Side-chain replacements in a nanobody against an immunity protein 35 domain

The target was an immunity protein 35 domain-containing protein from a Pseudonocardiaceae bacterium: MNLHVLDETLRRLGIPTTLVSLGSGVDSAWCVVPADSGSWEVYWLSQGTTYSHVVLDDEPTACYCLLGKLVYDQVLAGEFELPG

The starting binder was a nanobody: QVQLQESGGGLVQAGGSLRLSCAASGRTSFVLAFGWFRQAPGKEREFVAAIRRKSGSTKYVDSVKGRFTISRDNSKNTVYLEMNSLKPEDTAVYYCGAQVAFADLLGDINLYTYWGQGTQVTVSS

Structure prediction before any mutation:
């Protein structure tokens, strides 16, 4: 798994290109970006604030992490009720 | 790209009722939740109620619990806010918002990406 394969997977899932930014930080998007030498960051960015911000050891792990966050959001939105 | 348009605002007597509508269009299939927020003059926009698009589960700010009901009609891509037992303190511009991430954090204004223009609700004594 790398950014290219992730991009293709998201397109096959029909996920809007405006929802995800691969390689750079963009407002109102899930972002997957390289950080320090060899590490990768995944977060949602809104108005300068990052949400669900994690630093991961490598690109494949960051790509799987993003995919998991997107799928989990879909599950929470429609598959199961949250306690509340 | 999601567009939101509120309607149903107006002037109502204290103790009265009003129903707001929010029509959504565009790529609504990826909207996880809709929310109602309100802004009184000189105050910050505050959370009122939210509903998850698919599950229909809801969240309310404490001050409106038991008085306001949020609902949705997915066949019309429309969200409603039924407001009962209205108080002068409910006077505000009401905004509809759409959330495309973090379906477990319904009340955070910064997680709403798309907004309508707002509809005025005025509650007189």
């Amino acid at each position: 798994m790398n950014l290219h394969v992730l991009d293709e997977t998201l397109r096959r899932l029909g996920i809007p290109t405006t929802l995800v930014s691969l390689g750079s930080g963009v407002d109102s998007a899930w972002c997957v970006v390289p950080a320090d030498s060899g590490s990768w960051e995944v977060y949602w960015l809104s108005q300068g604030t990052t949400y669900s911000h994690v630093v991961l050891d490598d690109e494949p792990t960051a790509c799987y992490c993003l995919l998991g966050k997107l799928v989990y959001d879909q599950v929470l939105a429609g598959e199961f009720e949250l306690p509340g | 790209q999601v567009q939101l348009q509120e309607s149903g605002g107006g002037l109502v007597q204290a103790g009265g009722s009003l129903r707001l509508s929010c029509a959504a269009s565009g790529r609504t299939s990826f909207v996880l939740a809709f929310g109602w927020f309100r802004q009184a003059p000189g105050k910050e926009r505050e959370f009122v109620a939210a509903i998850r698009r698919k599950s229909g589960s809801t969240k309310y700010v404490d001050s409106v619990k038991g008085r306001f009901t949020i609902s949705r009609d997915n066949s019309k891509n429309t969200v409603y806010l039924e407001m009962n037992s209205l108080k002068p303190e409910d006077t505000a511009v009401y905004y509809c918002g759409a959330q495309v991430a973090f379906a477990d954090l319904l009340g955070d204004i910064n997680l709403y990406t798309y907004w309508g223009q707002g509809t005025q609700v005025t509650v007189s004594s």

All structures and binding outcomes described here were computed, not measured. Residues are numbered sequentially along each chain, not by an antibody scheme.

The site combined an aromatic patch on the target's strands (Trp30, Trp44, Tyr51) with a helix bearing Asp73, Leu76 and Ala77. The binder's CDR3 loop covered the patch with Val100, Ala101, Phe102 and Leu111, and met the helix with Ala103 and Asp104. Leu32 in CDR1 and the backbone of Ser55 in CDR2 also engaged the helix.

Carrying Ala101 to Ile and Asp104 to Ser, the binder was severely impaired in predicted binding relative to the start, which remained the working design. Ala101 had rested against target Trp30 and Trp44, where a branched side chain may not fit, and Asp104 against target Leu76. The variant could not be placed reliably, leaving the cause uncertain.

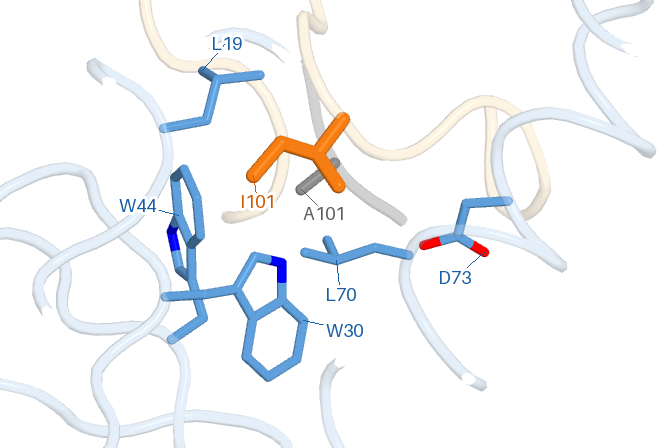
Ala101 to Ile near target Trp30 and Trp44, with the old side chain gray, the new one orange and target residues blue. Here and below, any dashes link polar atoms that lie close in one sampled model; a bond that most other predictions lack is treated as absent in the text.

Given Leu32 to Arg and Phe102 to Leu, predicted binding dropped steeply. Leu32 had lain against target Asp73 and Ala77, and Phe102 against all three rings of the patch. No dependable complex emerged to show whether the added charge or the lost ring mattered more.

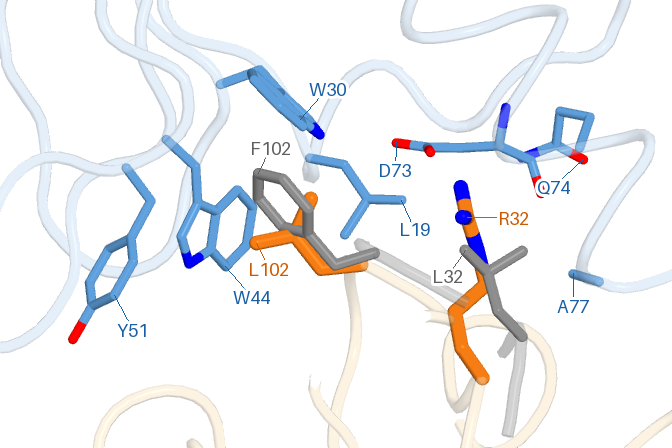
Leu32 to Arg and Phe102 to Leu, with target Trp30, Trp44, Tyr51, Asp73 and Ala77.

As a result of Asp108 to Glu and Leu111 to Tyr, computed affinity was lost. Leu111 had leaned on target Tyr51, which Asp108 only grazed. Larger side chains may have crowded that ring, although their placement was unresolved.

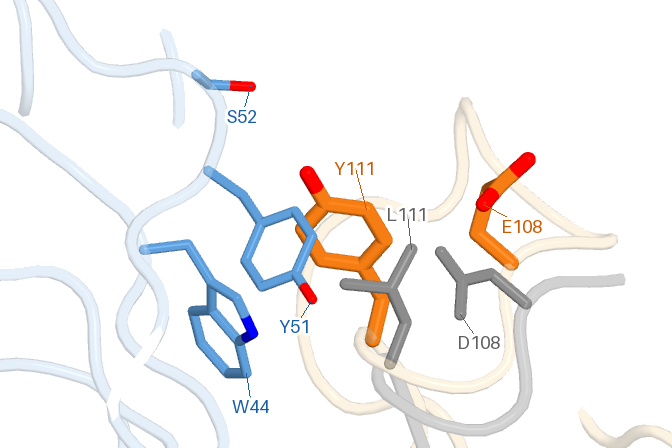
Asp108 to Glu and Leu111 to Tyr, with target Trp44, Tyr51 and Ser52.

When Phe102 to Leu and Asp104 to Thr were introduced, predicted binding improved, and this variant became the working design. Leu102 kept the aromatic contacts and a backbone hydrogen bond to target Asp73, but no longer reached target Ser52. Thr104 still met target Leu76, plausibly suiting that nonpolar neighbor better than a carboxylate had. The gain came despite reduced packing by binder Phe30 and Ala103, and suggested that Arg32 had been the liability in the earlier pairing with Leu102.

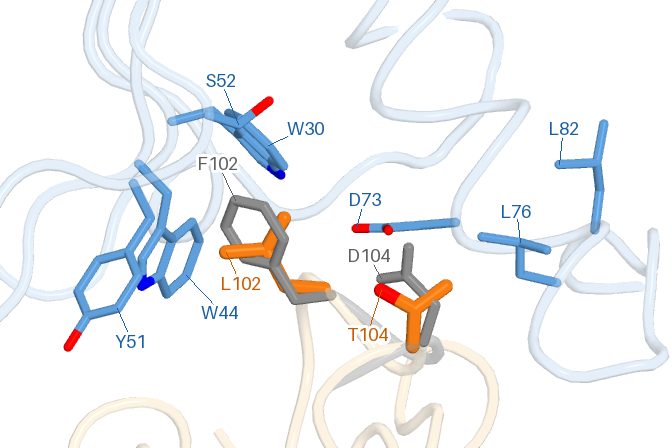
Phe102 to Leu and Asp104 to Thr, with target Trp30, Trp44, Tyr51 and Leu76.

With Ser29 to Val and Leu111 to Val, the modelled hold on the target loosened greatly. Position 29 made no stable contact in either form. The shorter Val111 scarcely reached target Tyr51, and binder Val100 came away from target Trp44. New contacts elsewhere, including hydrogen bonds to target Thr18 and Asp73, apparently could not offset poorer coverage of the patch.

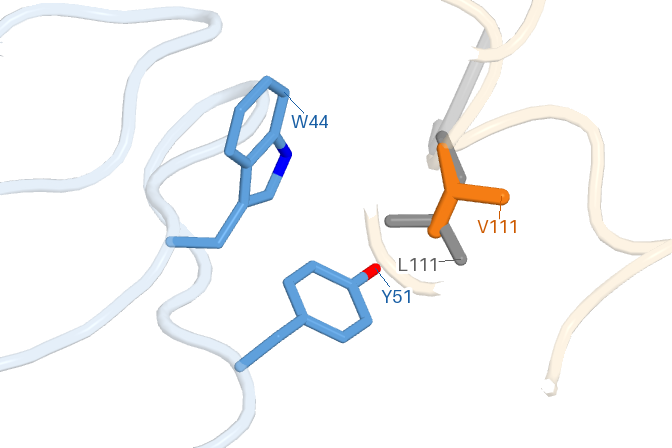
Leu111 to Val beside target Trp44 and Tyr51.

Carrying Leu102 to Phe and Tyr114 to Trp, the binder was predicted to bind far more weakly than the working design. Leu102 had occupied the aromatic patch, whereas Tyr114 had only brushed target Thr18. Both replacements added bulk, but no trustworthy structure showed its effect.

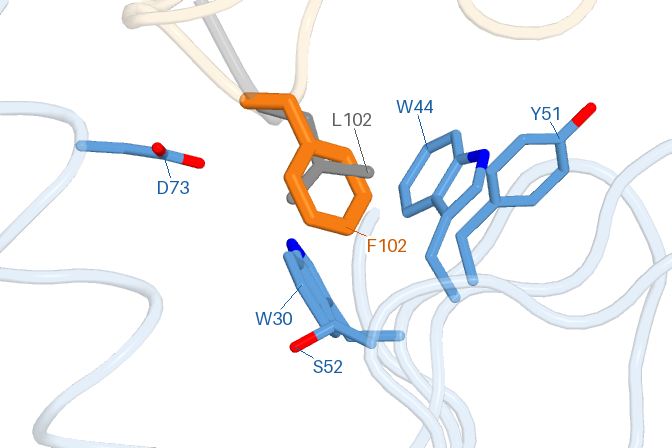
Leu102 to Phe among target Trp30, Trp44, Tyr51 and Ser52.

Computed binding fell with Arg27 to Pro and Val100 to Ala. Arg27 had hydrogen-bonded to the backbone of target Gly14 and lain against target Pro16, and proline did neither. Ala100 hardly reached target Leu19 and Trp44, which valine had covered. Either loss could explain the decline.

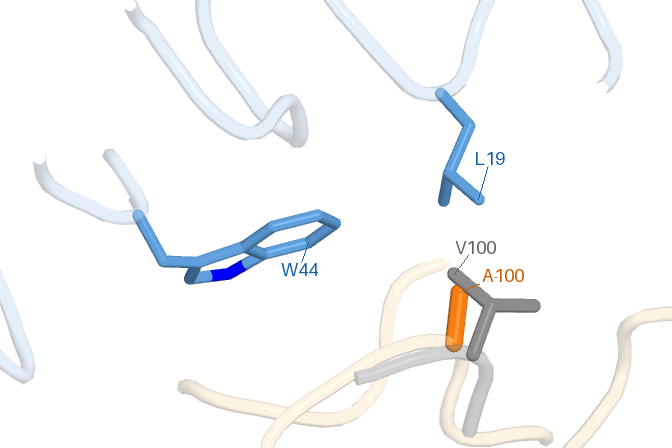
Val100 to Ala beside target Leu19 and Trp44.

Leu32 to His with Leu102 to Arg cost much of the predicted affinity. The leucines had supplied nonpolar surface to the target's helix and aromatic patch, respectively. Polar or charged groups are costly to bury, a plausible explanation, although the variant's binding mode was uncertain.

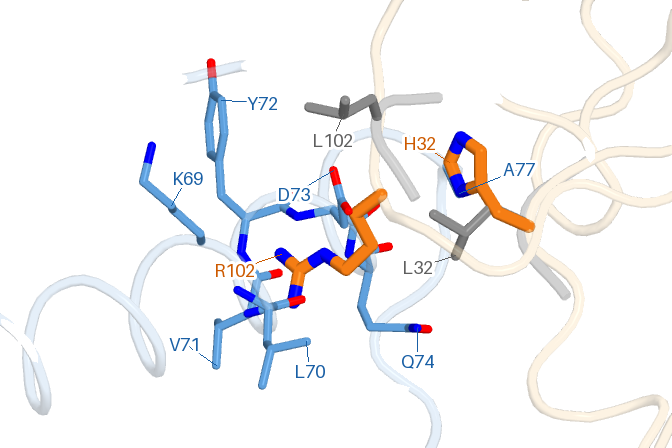
Leu32 to His and Leu102 to Arg, overlaid on the earlier design's pose near target Asp73, Gln74 and Ala77.

When Arg53 to Ser and Leu111 to Gly were introduced, predicted binding weakened sharply. Arg53 had only skimmed target Glu79, while glycine removed the entire side chain that had covered target Tyr51. That loss, with added loop flexibility, seemed the likelier cause, but no reliable complex was obtained.

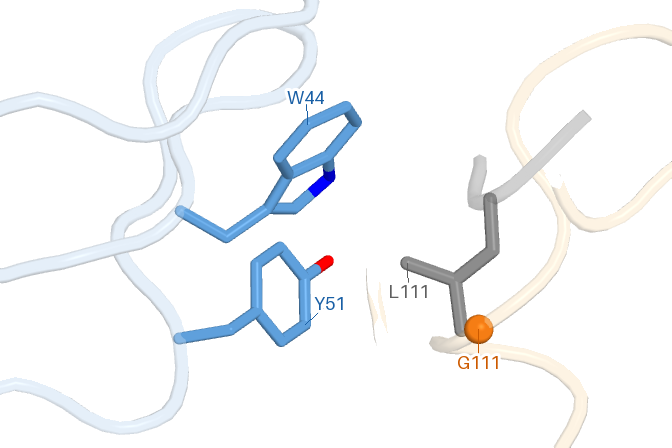
Leu111 to Gly beside target Trp44 and Tyr51.

With Arg52 to Leu and Ala103 to Pro, the modelled hold tightened, and both replacements entered the working design. Binder position 52 stayed in marginal contact with target Leu76 and Ala77. Whereas Ala103 had merely grazed target Asp73, proline settled against Asp73, Leu76 and Ala77. Its ring may have both fitted the helix surface and stiffened CDR3, although its contribution was not isolated.

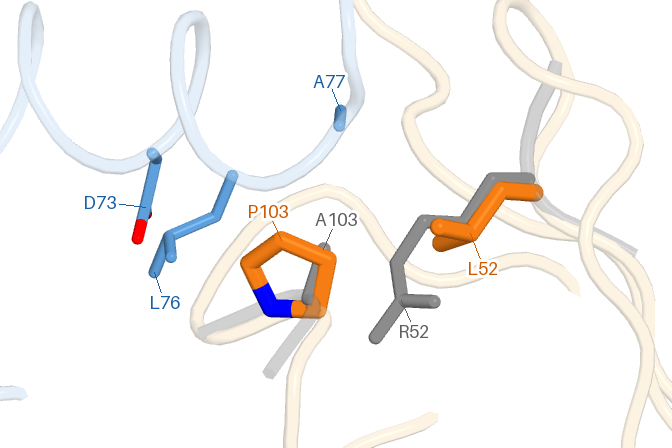
Arg52 to Leu and Ala103 to Pro, with target Asp73, Leu76 and Ala77.

Carrying Leu52 to Val and Pro103 to Thr, the binder was greatly impaired in computed binding. Threonine put a polar hydroxyl where proline had met the target helix and freed the backbone, while valine shortened an already marginal contact. Either may have contributed, as the new contacts could not be established.

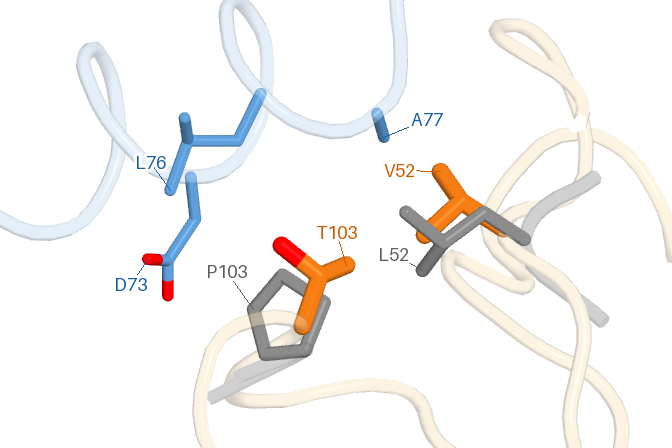
Leu52 to Val and Pro103 to Thr, with target Asp73, Leu76 and Ala77.

Given Pro103 to Val and Leu105 to Val, predicted binding dropped markedly. Val103 met target Leu76 and formed a backbone hydrogen bond to Asp73, but lost proline's packing on Asp73 and Ala77. Position 105 lost its light touch on target Tyr51. A new salt bridge between binder Arg53 and target Glu79 did not compensate, suggesting that shape mattered more than added polar bonds.

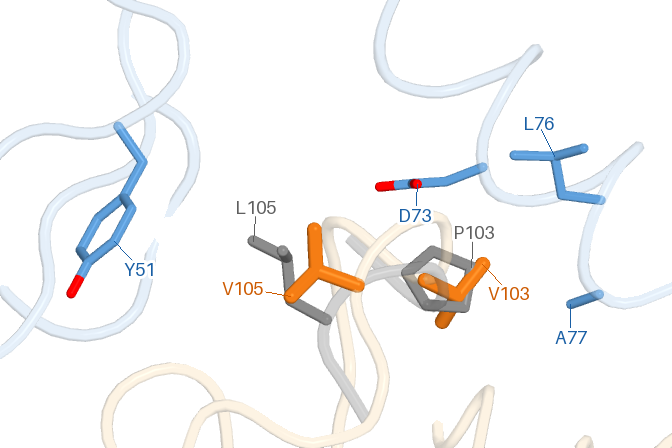
Pro103 to Val and Leu105 to Val, with target Tyr51, Asp73, Leu76 and Ala77.

As a result of Leu52 to Asn and Asn110 to Arg, expected affinity declined. Asn52 stayed at the fringe of the target helix. Arg110 kept the hydrogen bonds to target Ser46 and Tyr51 and added one to Thr49, so the contacts did not explain the loss.

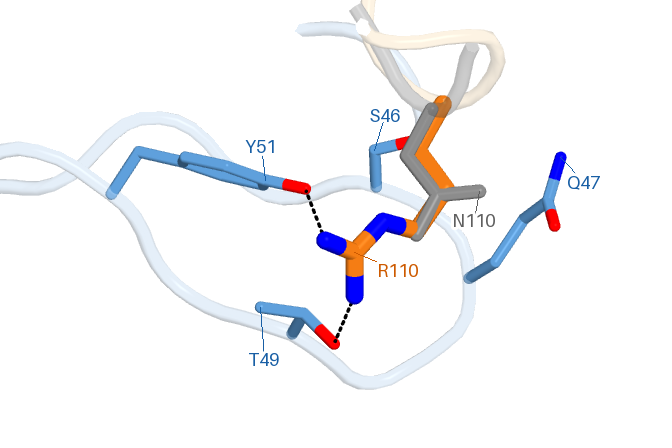
Asn110 to Arg near target Ser46, Thr49 and Tyr51.

When Leu102 to Met and Leu111 to Met were introduced, modelled binding weakened. Met102 retained leucine's contacts, and Met111 reached target Trp44 as well as Tyr51. The contacts offered no explanation, though flexible methionines may cost more to immobilize.

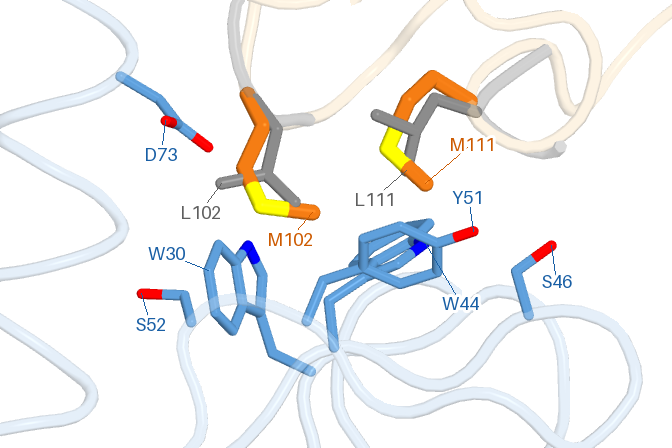
Leu102 to Met and Leu111 to Met, with target Trp30, Trp44 and Tyr51.

With Leu32 to Tyr and Thr113 to Asn, the predicted hold loosened drastically. Leu32 had sat against target Asp73 and Ala77, while Thr113 had only brushed target Ser28 and Trp44. Tyrosine may have been too large beside the helix, but the variant found no convincing placement.

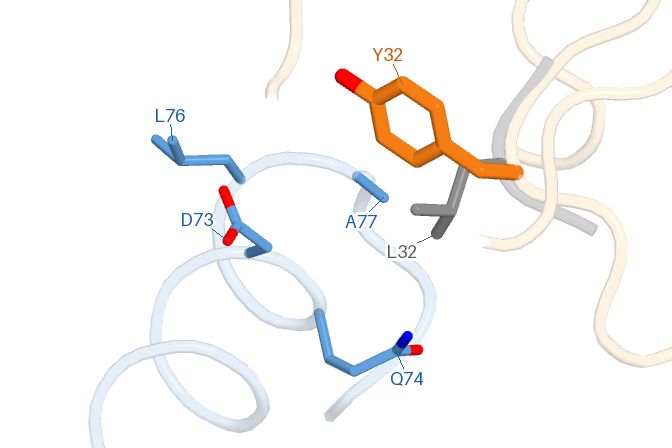
Leu32 to Tyr near target Asp73, Gln74 and Ala77.

Carrying Leu32 to Phe and Tyr114 to Trp, the binder was impaired in predicted binding. Phe32 added target Gln74 to leucine's contacts, and Trp114 lost a faint contact with target Thr18. Wider contact with the helix thus brought no net benefit in this pairing.

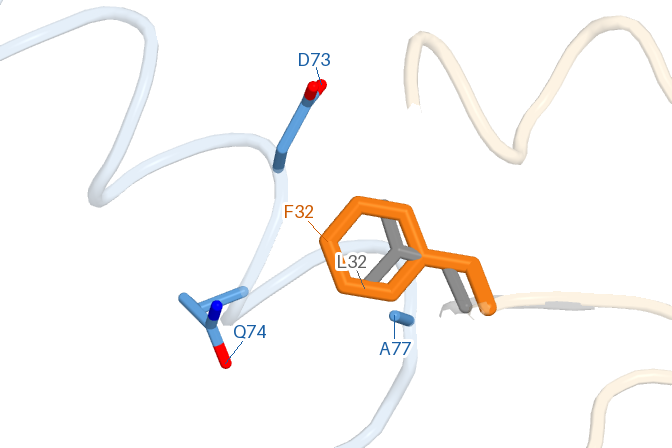
Leu32 to Phe near target Asp73, Gln74 and Ala77.

Given Pro103 to Phe and Thr113 to Ser, computed binding fell steeply. Ser113 remained as peripheral as threonine. Phe103 met target Asp73 and Ala77, but both it and binder Thr104 lost target Leu76, suggesting that the bulky ring displaced this stretch of loop.

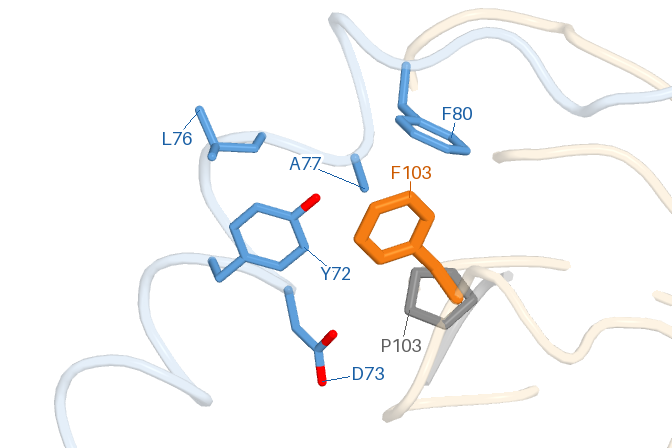
Pro103 to Phe near target Asp73, Leu76, Ala77 and Phe80.

As a result of Leu106 to Ile and Gly107 to Thr, predicted affinity was gained, and both were carried into the working design. Ile106 lay against target Leu82, where leucine had made no lasting contact. Thr107, like glycine, had no stable partner on the target, but may have steadied the loop. Binder Pro103 lost target Ala77, yet CDR2 engaged further: Leu52 met target Phe80, and Lys54 and Ser57 hydrogen-bonded to target Gln74 and the Leu82 backbone, respectively.

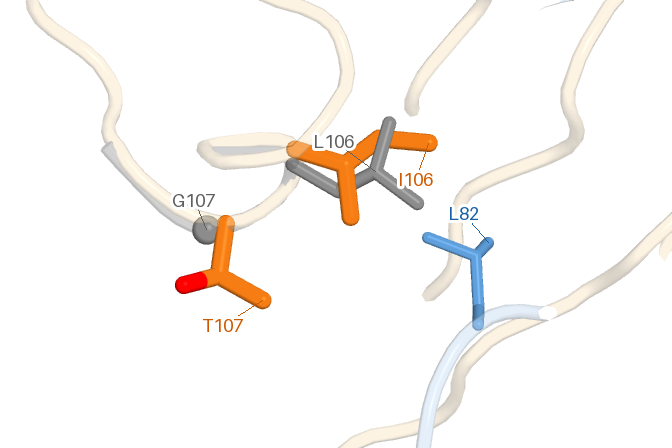
Leu106 to Ile and Gly107 to Thr, with target Leu82.

When Ser29 to Leu and Leu102 to Phe were introduced, predicted binding weakened greatly. Position 29 again lacked a stable contact. Phe102 kept leucine's partners and added target Ser52, while binder Pro103 regained target Ala77 and binder Tyr114 hydrogen-bonded to target Thr18. These gains left the decline unexplained.

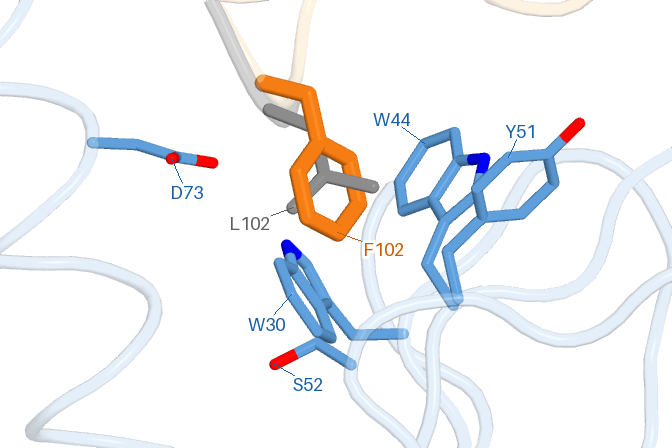
Leu102 to Phe among target Trp30, Trp44, Tyr51 and Ser52.

The best design combined Arg52 to Leu, Phe102 to Leu, Ala103 to Pro, Asp104 to Thr, Leu106 to Ile and Gly107 to Thr. It was predicted to bind far better than the start, with a confidently modelled interface.

Its sequence was: QVQLQESGGGLVQAGGSLRLSCAASGRTSFVLAFGWFRQAPGKEREFVAAILRKSGSTKYVDSVKGRFTISRDNSKNTVYLEMNSLKPEDTAVYYCGAQVALPTLITDINLYTYWGQGTQVTVSS

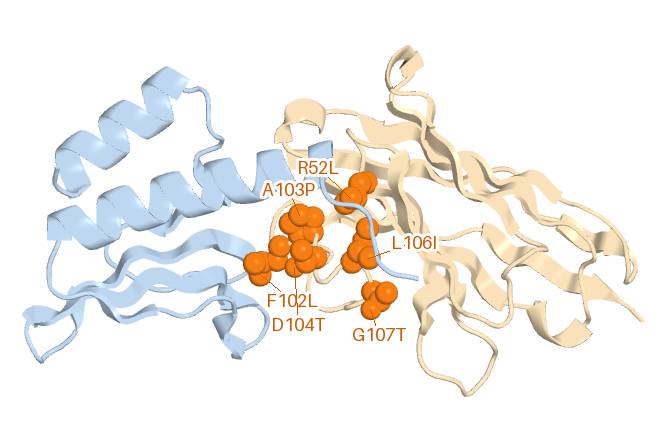
The final complex, with the target pale blue, the binder pale orange and side chains that differ from the start as orange spheres.

Overall, the predictions favored aliphatic side chains on the target's aromatic patch, supplied by binder Val100, Ala101, Leu102 and Leu111. Along the target helix they favored leucine at binder position 32, rigid proline at 103 and uncharged threonine at 104. Nonpolar Leu52 and Ile106 extended the interface to target Phe80 and Leu82, while the backbones of binder Ser55, Leu102 and Asn110 bonded to target Ala77, Asp73 and Ser46, respectively. Because replacements came in pairs, these individual preferences remained inferences. The predictions disfavored shortening binder positions 100 or 111, enlarging 101, replacing Pro103, and exchanging the leucines at 32, 102 or 111 for aromatic, polar or more flexible residues, even when this added contacts.